Engineer: The target is an Asp23/Gls24 family envelope stress response protein from Streptomycetaceae: MNPMTGSPQERGTELAVARAVAAVPGVAYLSPRLTDRLRSRTAPGVTVRLHTAPDRWEVAIALAVRTGHQAARTAQQVREAVTEAVHSTYPQTLTTPVRVTVTVTAIV

The starting design is a 68-residue minibinder: QGPFDYRDPKARAALIAEFKRKGYDYKKLKEAGKKGRPNITVTEENEKEQLFYLNGFQILYDEAQAAQ

Co-folded model of the target and the binder:
């Protein structure tokens, strides 16, 4: 009886996404969410699901934006970086849609 | 091609006017701006609207910080 954690594919993608998001200028930190507390997580503030039938990546990001940066621009850059990170990590899913949700929890 | 530059005075005034016209609770946004916690979620379906609200929030946040 197991698996409150994601699949290896989902966990590997979470790590790649977290790294890509942290590299976006304007991202101060990833924001832990309540569901992160209920699950053992390797990348707080990042949730990745790979659905089948139909195939779809769902990626949810919660983050804080650094003062001095445009939050709207940062959010757009994050959405782009996430899509690129997913497809770079698993190119066999290149034709699989990636739905990205970004929540800006704070400006710091 | 990206989000509006909320720091441009003309764009700033237009954003504030449009923000009020769209009917968001301006009082709640001002109070949230003082705390720096927008909790605004951007998805594919609502991106344009939510980026607009992020710009409005950031204007209010910056005003609150400058007043200190």

Where do they meet?

Analyst: All structures and outcomes here are computed, not measured. The binder's strand, I40 to V42, pairs backbone to backbone with target V102 and V104. Its third helix lays L51, L54, F57 and Y61 across a patch including target A71, A72 and I107, while binder E45 and E47 form salt bridges with target R99 and R79. Each variant is built on, and compared with, the best design so far, called the reference.

Engineer: Do Y6→H, P38→L and V42→A damage the interface?

Analyst: Yes, binding likely suffers badly. In the reference, Y6 rests on target Q70, P38 covers target V104 to A106, and V42 pairs with target V102. The variant has no reliable pose, so contacts cannot identify the cause.

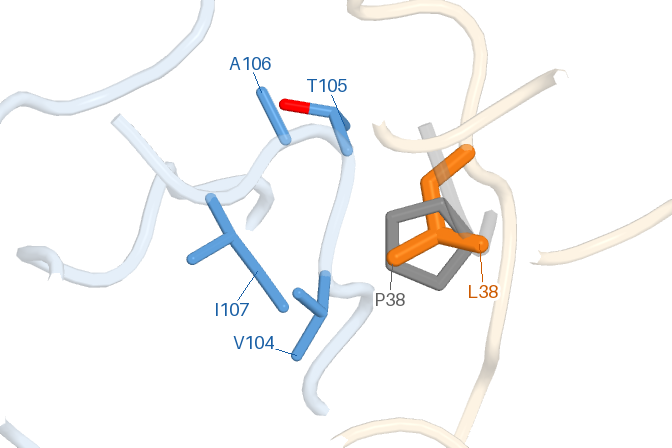
P38→L beside target V104 to I107, with the old side chain gray, the new one orange and target residues blue. These views use one predicted model apiece and draw its polar contacts as dashes; the description keeps to bonds found in a majority of the models.

Engineer: How do you rate G2→L with V42→I?

Analyst: Beneficial, most likely, and both carry forward. Loop residue L2 reaches target A72, where glycine had no steady contact. I42 keeps the backbone bond to target V102, and binder F4 gains one to target Q70. Extra hydrophobic surface may help, though neither substitution is isolated.

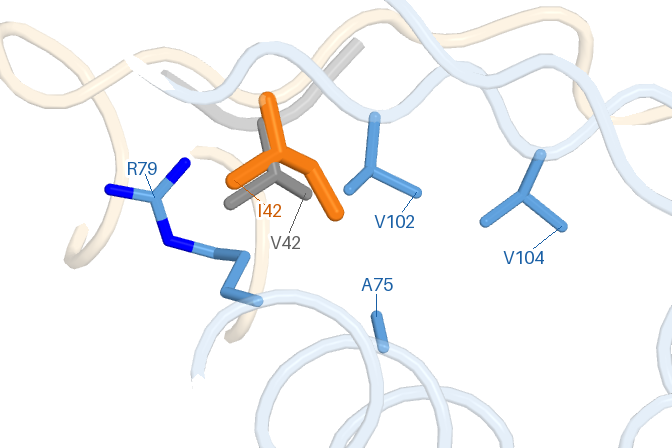
V42→I with target A75, R79, V102 and V104.

Engineer: Would a variant with G36→V, I42→W and T43→D outcompete the reference?

Analyst: No, plausibly it would lose heavily. Reference G36 and I42 make backbone bonds to target I107 and V102, while T43 only grazes the target. No dependable pose emerges; valine may strain the loop, or tryptophan crowd the strand.

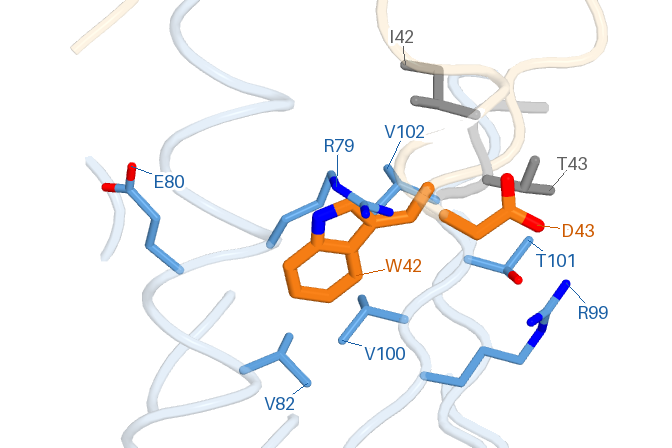
I42→W and T43→D, overlaid on the reference pose, near target R79 and R99 to V102.

Engineer: Should I expect E47→M with Q58→K to boost binding?

Analyst: No, expect a steep decline. Methionine cannot keep this helix's salt bridge to target R79, and lysine lacks the amide with which Q58 bonds to the backbone of target H69 and A71. Either could matter, but the variant's placement is uncertain.

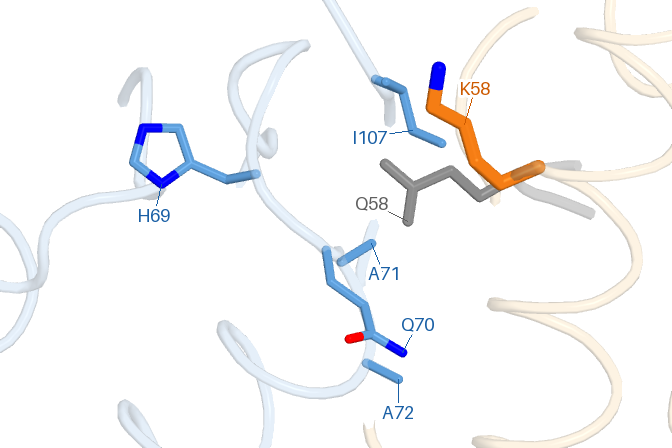
Q58→K, overlaid on the reference pose, near target H69 to A72.

Engineer: Do L2→M, E47→K and L54→E harm the interface?

Analyst: Yes, binding likely suffers greatly, with no trustworthy pose. Before, L2 touches target A72, E47 pairs with target R79, and L54 sits against target A71, A72 and V104. Burying a charge in that nonpolar patch is a plausible cause.

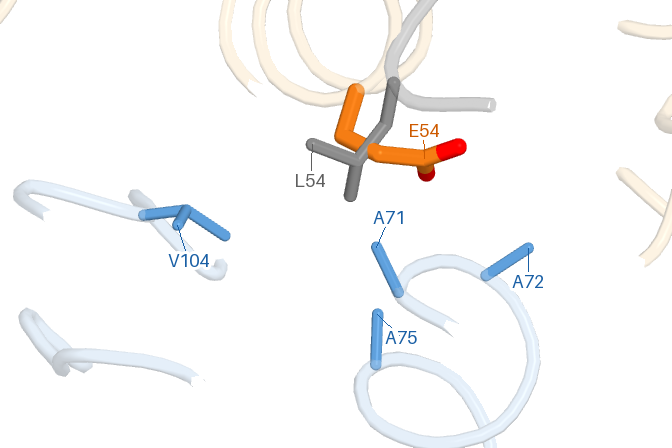
L54→E with target A71, A72, A75 and V104.

Engineer: Rate T43→D, G56→V and Q65→R.

Analyst: Most likely beneficial, and all three join the reference. Loop residue D43 settles against target T101, which threonine only brushed. Helix positions 56 and 65 make no steady target contact before or after, and binder F4 loses its bond to target Q70, so contacts explain the gain poorly.

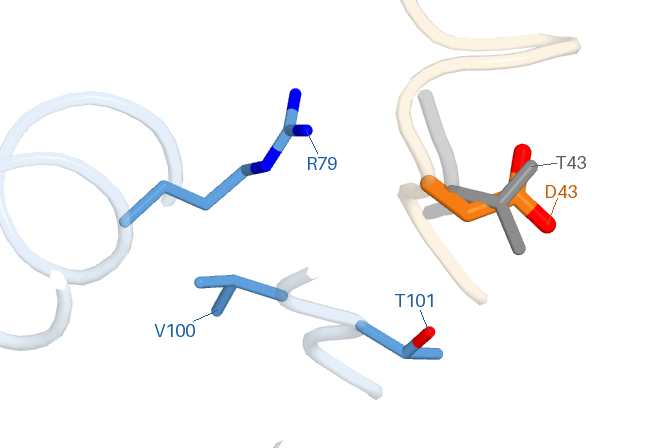
T43→D with target R79, V100 and T101.

Engineer: Would Q1→S, D43→S and N55→W beat the reference?

Analyst: No, that variant would plausibly lose. S1 gives up a faint contact with target Q76, and S43 only skims target T101. On the helix, W55 trades a hydrogen bond to target Q70 for packing against Q70 and A72, which may not repay the losses.

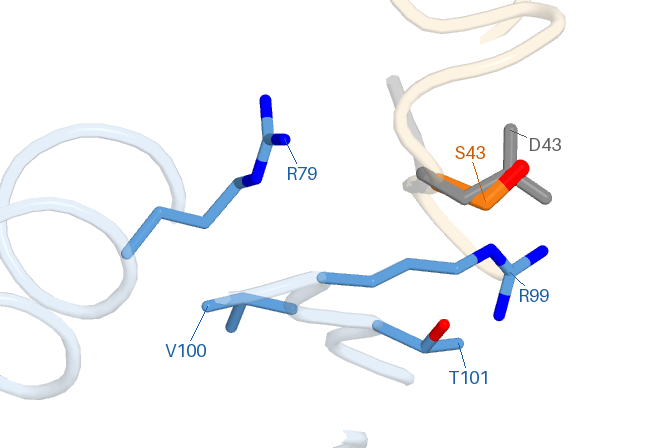
D43→S with target R79 and R99 to T101.

Engineer: Is a boost likely from D43→T with Q58→F?

Analyst: No, expect a large drop. T43 still meets target T101. F58 lies against target H69 and Q70 but loses glutamine's hydrogen bonds to the target backbone and its contact with target I107. A ring probably cannot replace that polar anchoring.

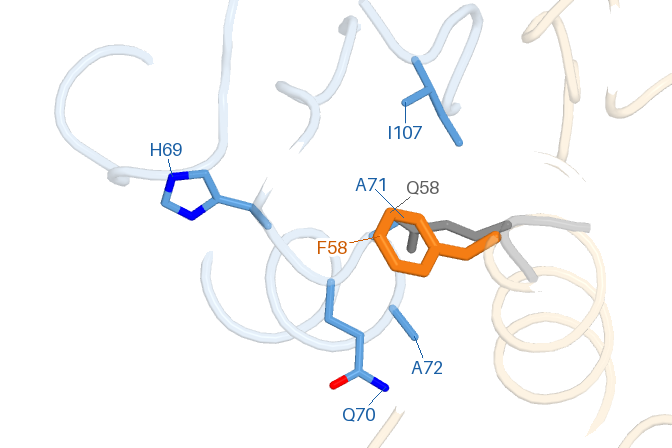
Q58→F with target H69 to A72 and I107.

Engineer: Do R7→K, N39→D and E44→D weaken the interface?

Analyst: No, binding likely holds, and the reference stays. Among these loop positions, 7 remains without steady contact. D39 keeps its backbone bond to target V104 and adds a salt bridge to target R33, while D44 swaps packing on target R99 for a bridge to R79. Such pairs may barely repay the cost of shedding water.

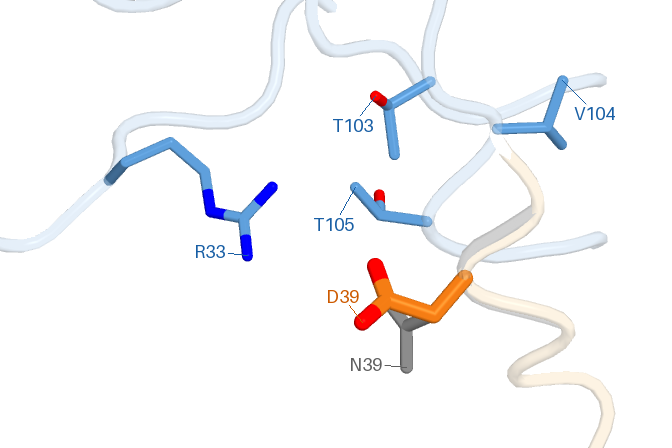
N39→D with target R33 and T103 to T105.

Engineer: What is your rating of G36→R, I42→M and N55→S?

Analyst: Very harmful, most likely. Backbone bonds to target I107 and V102 survive, and M42 adds packing against target A75 and V102, but S55 loses the hydrogen bond to target Q70. That loss, or losing glycine's flexibility, may contribute; the contacts do not explain so large a fall.

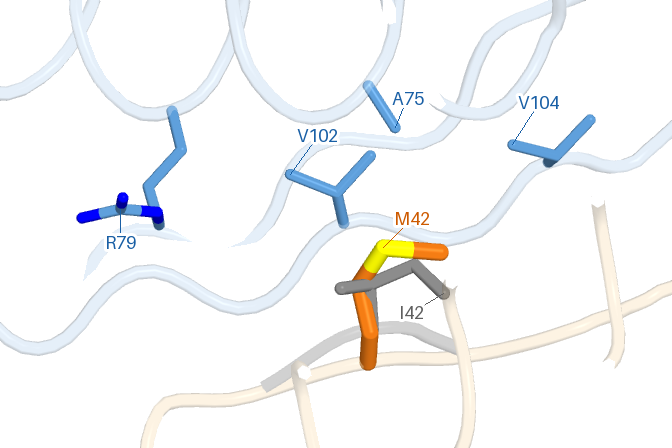
I42→M with target A75, R79, V102 and V104.

Engineer: Would R37→M, P38→N and E45→G outcompete the reference?

Analyst: Plausibly not; they look evenly matched, so none is kept. Position 37 stays marginal. N38 gains a backbone bond to target T105, while binder N39 loses its bond to target V104 and G45 forfeits the bridge to target R99. These loop changes may cancel.

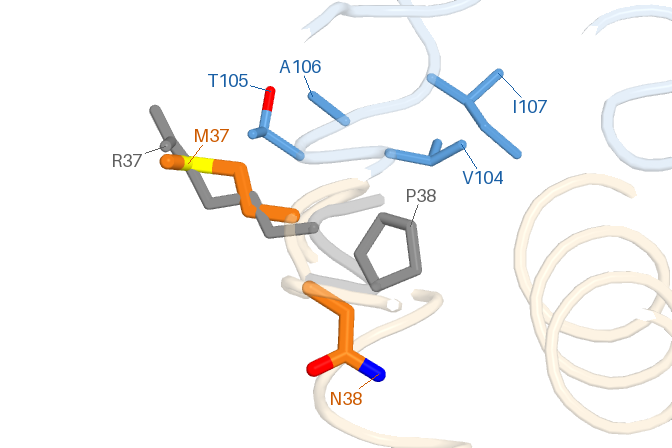
P38→N and R37→M with target V104 to I107.

Engineer: Should D43→L with Y61→T strengthen binding?

Analyst: No, expect a sharp decline, without a reliable pose. Reference D43 contacts target T101, and Y61 covers target T67 and I107. Threonine may be too short to reach from the helix, though leucine could share the blame.

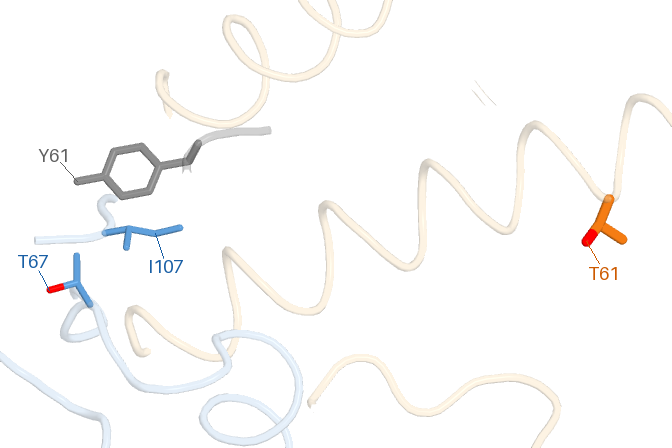
Y61→T, overlaid on the reference pose, near target T67 and I107.

Engineer: Does L51→Y alone damage the interface?

Analyst: No, binding likely holds, though leucine stays. Tyrosine preserves the helix's packing against target A72 and Q76 and adds a hydrogen bond to target R79. The position apparently has room for a ring without rewarding it.

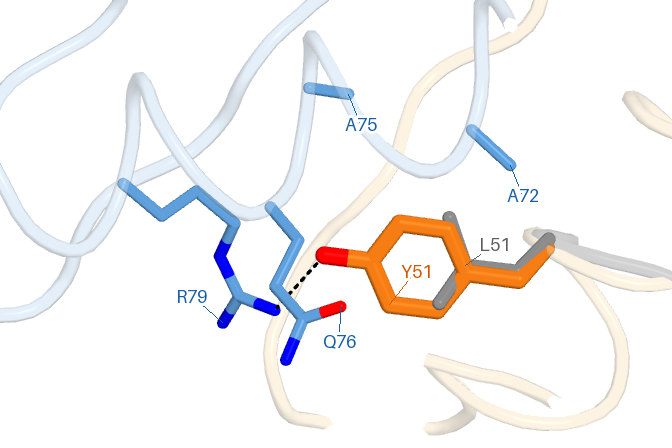
L51→Y with target A72, A75, Q76 and R79.

Engineer: How does R37→A rate?

Analyst: Neutral, most likely, and it is not kept. Both residues merely brush target T105 and A106, suggesting that the long side chain contributes little.

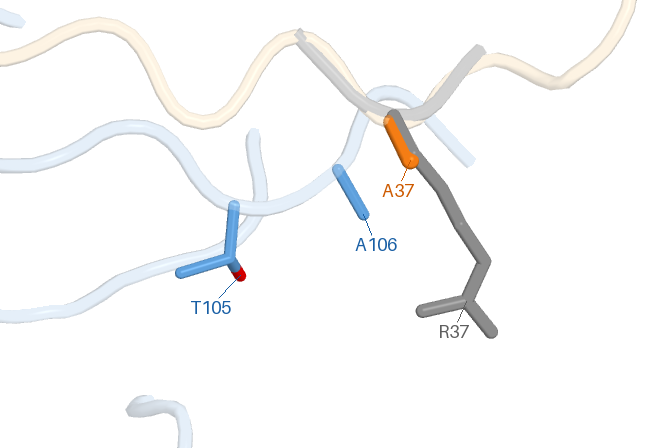
R37→A with target T105 and A106.

Engineer: Would the P38→V variant outcompete the reference?

Analyst: Yes, plausibly it would, and it becomes the reference. Valine still nestles against target V104 and T105 and gains a backbone bond to T105, although binder N39 and N55 lose their hydrogen bonds to the target. Unlike proline, valine has a backbone NH, and its branched shape favors extended chains, which may suit strand pairing.

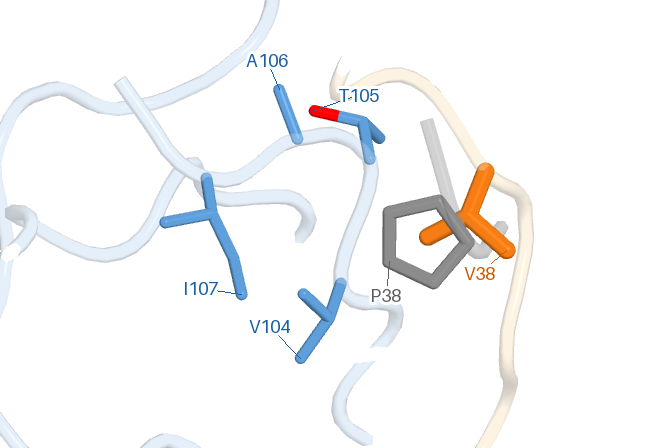
P38→V with target V104 to I107.

Engineer: Should I expect a gain from F4→L with E47→K?

Analyst: No, expect no change, so the reference stands. Loop residue L4 grazes target Q70, where phenylalanine had no steady contact. K47 replaces a salt bridge with a like charge beside target R79, but binder E44 now pairs with that arginine, perhaps compensating.

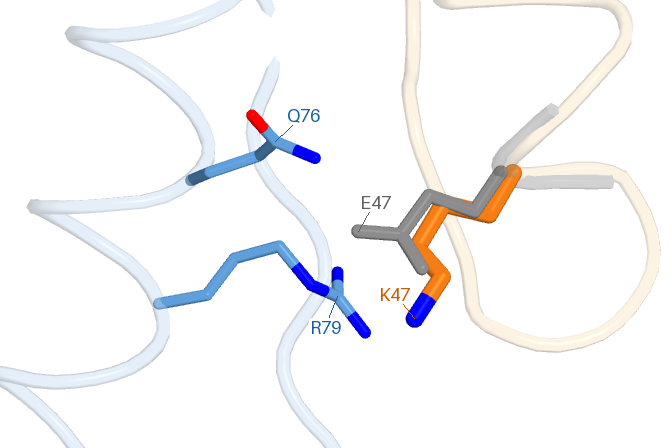
E47→K with target Q76 and R79.

Engineer: Do L2→H, V38→H and I40→L hurt the interface?

Analyst: Yes, binding likely suffers. Position 2 has no steady contact in either design. Backbone bonds to target T105 and V104 persist, but H38 loses valine's packing on both. Removing two strand-favoring side chains may also matter.

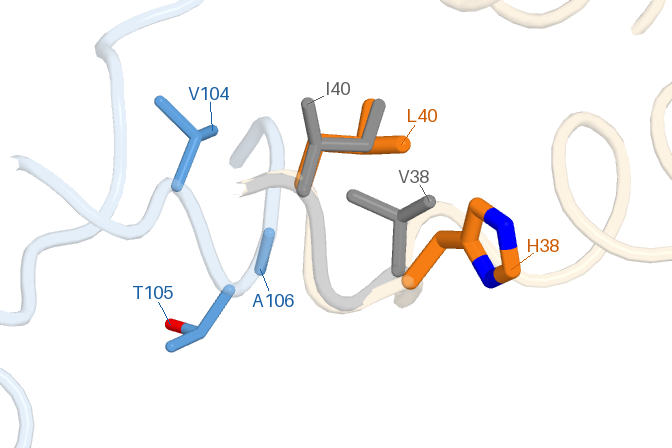
V38→H and I40→L with target V104 to A106.

Engineer: Which design is best overall?

Analyst: The one carrying G2→L, P38→V, V42→I, T43→D, G56→V and Q65→R, which is predicted to bind far better than the start and has a confidently modelled interface: QLPFDYRDPKARAALIAEFKRKGYDYKKLKEAGKKGRVNITIDEENEKEQLFYLNVFQILYDEARAAQ

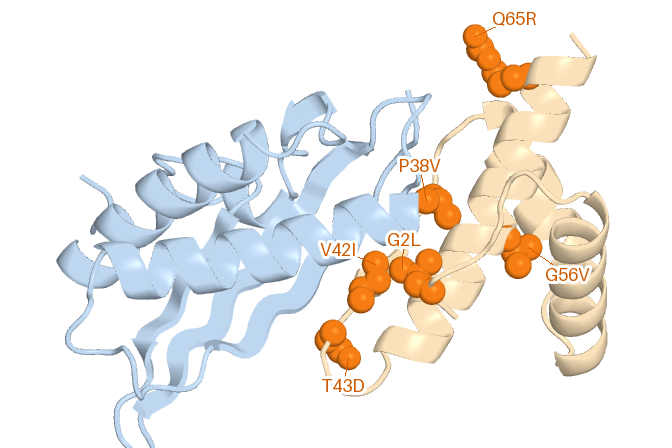
The final complex, with the target pale blue, the binder pale orange and side chains that differ from the start as orange spheres.

Engineer: What does this target want from a binder?

Analyst: The predictions favor backbone pairing along target V102 to I107, through binder G36, V38, I40 and I42, with T41 hydrogen-bonding to target T103 and D43 against T101. Branched hydrophobic side chains suit 38, 40 and 42, although only valine at 38 shows a gain on its own.

On the helix, they favor nonpolar L54 against target A71 and V104, aromatic F57 and Y61 over target I107, and glutamine at 58 to bond with the target backbone. Position 51 accepts leucine or tyrosine, 37 tolerates several side chains, and extra salt bridges bring no evident gain.

They argue against charge at 54, replacing G36 or Q58, shortening Y61, and tryptophan or methionine at 42, though each of these warnings is inferred from variants with several substitutions.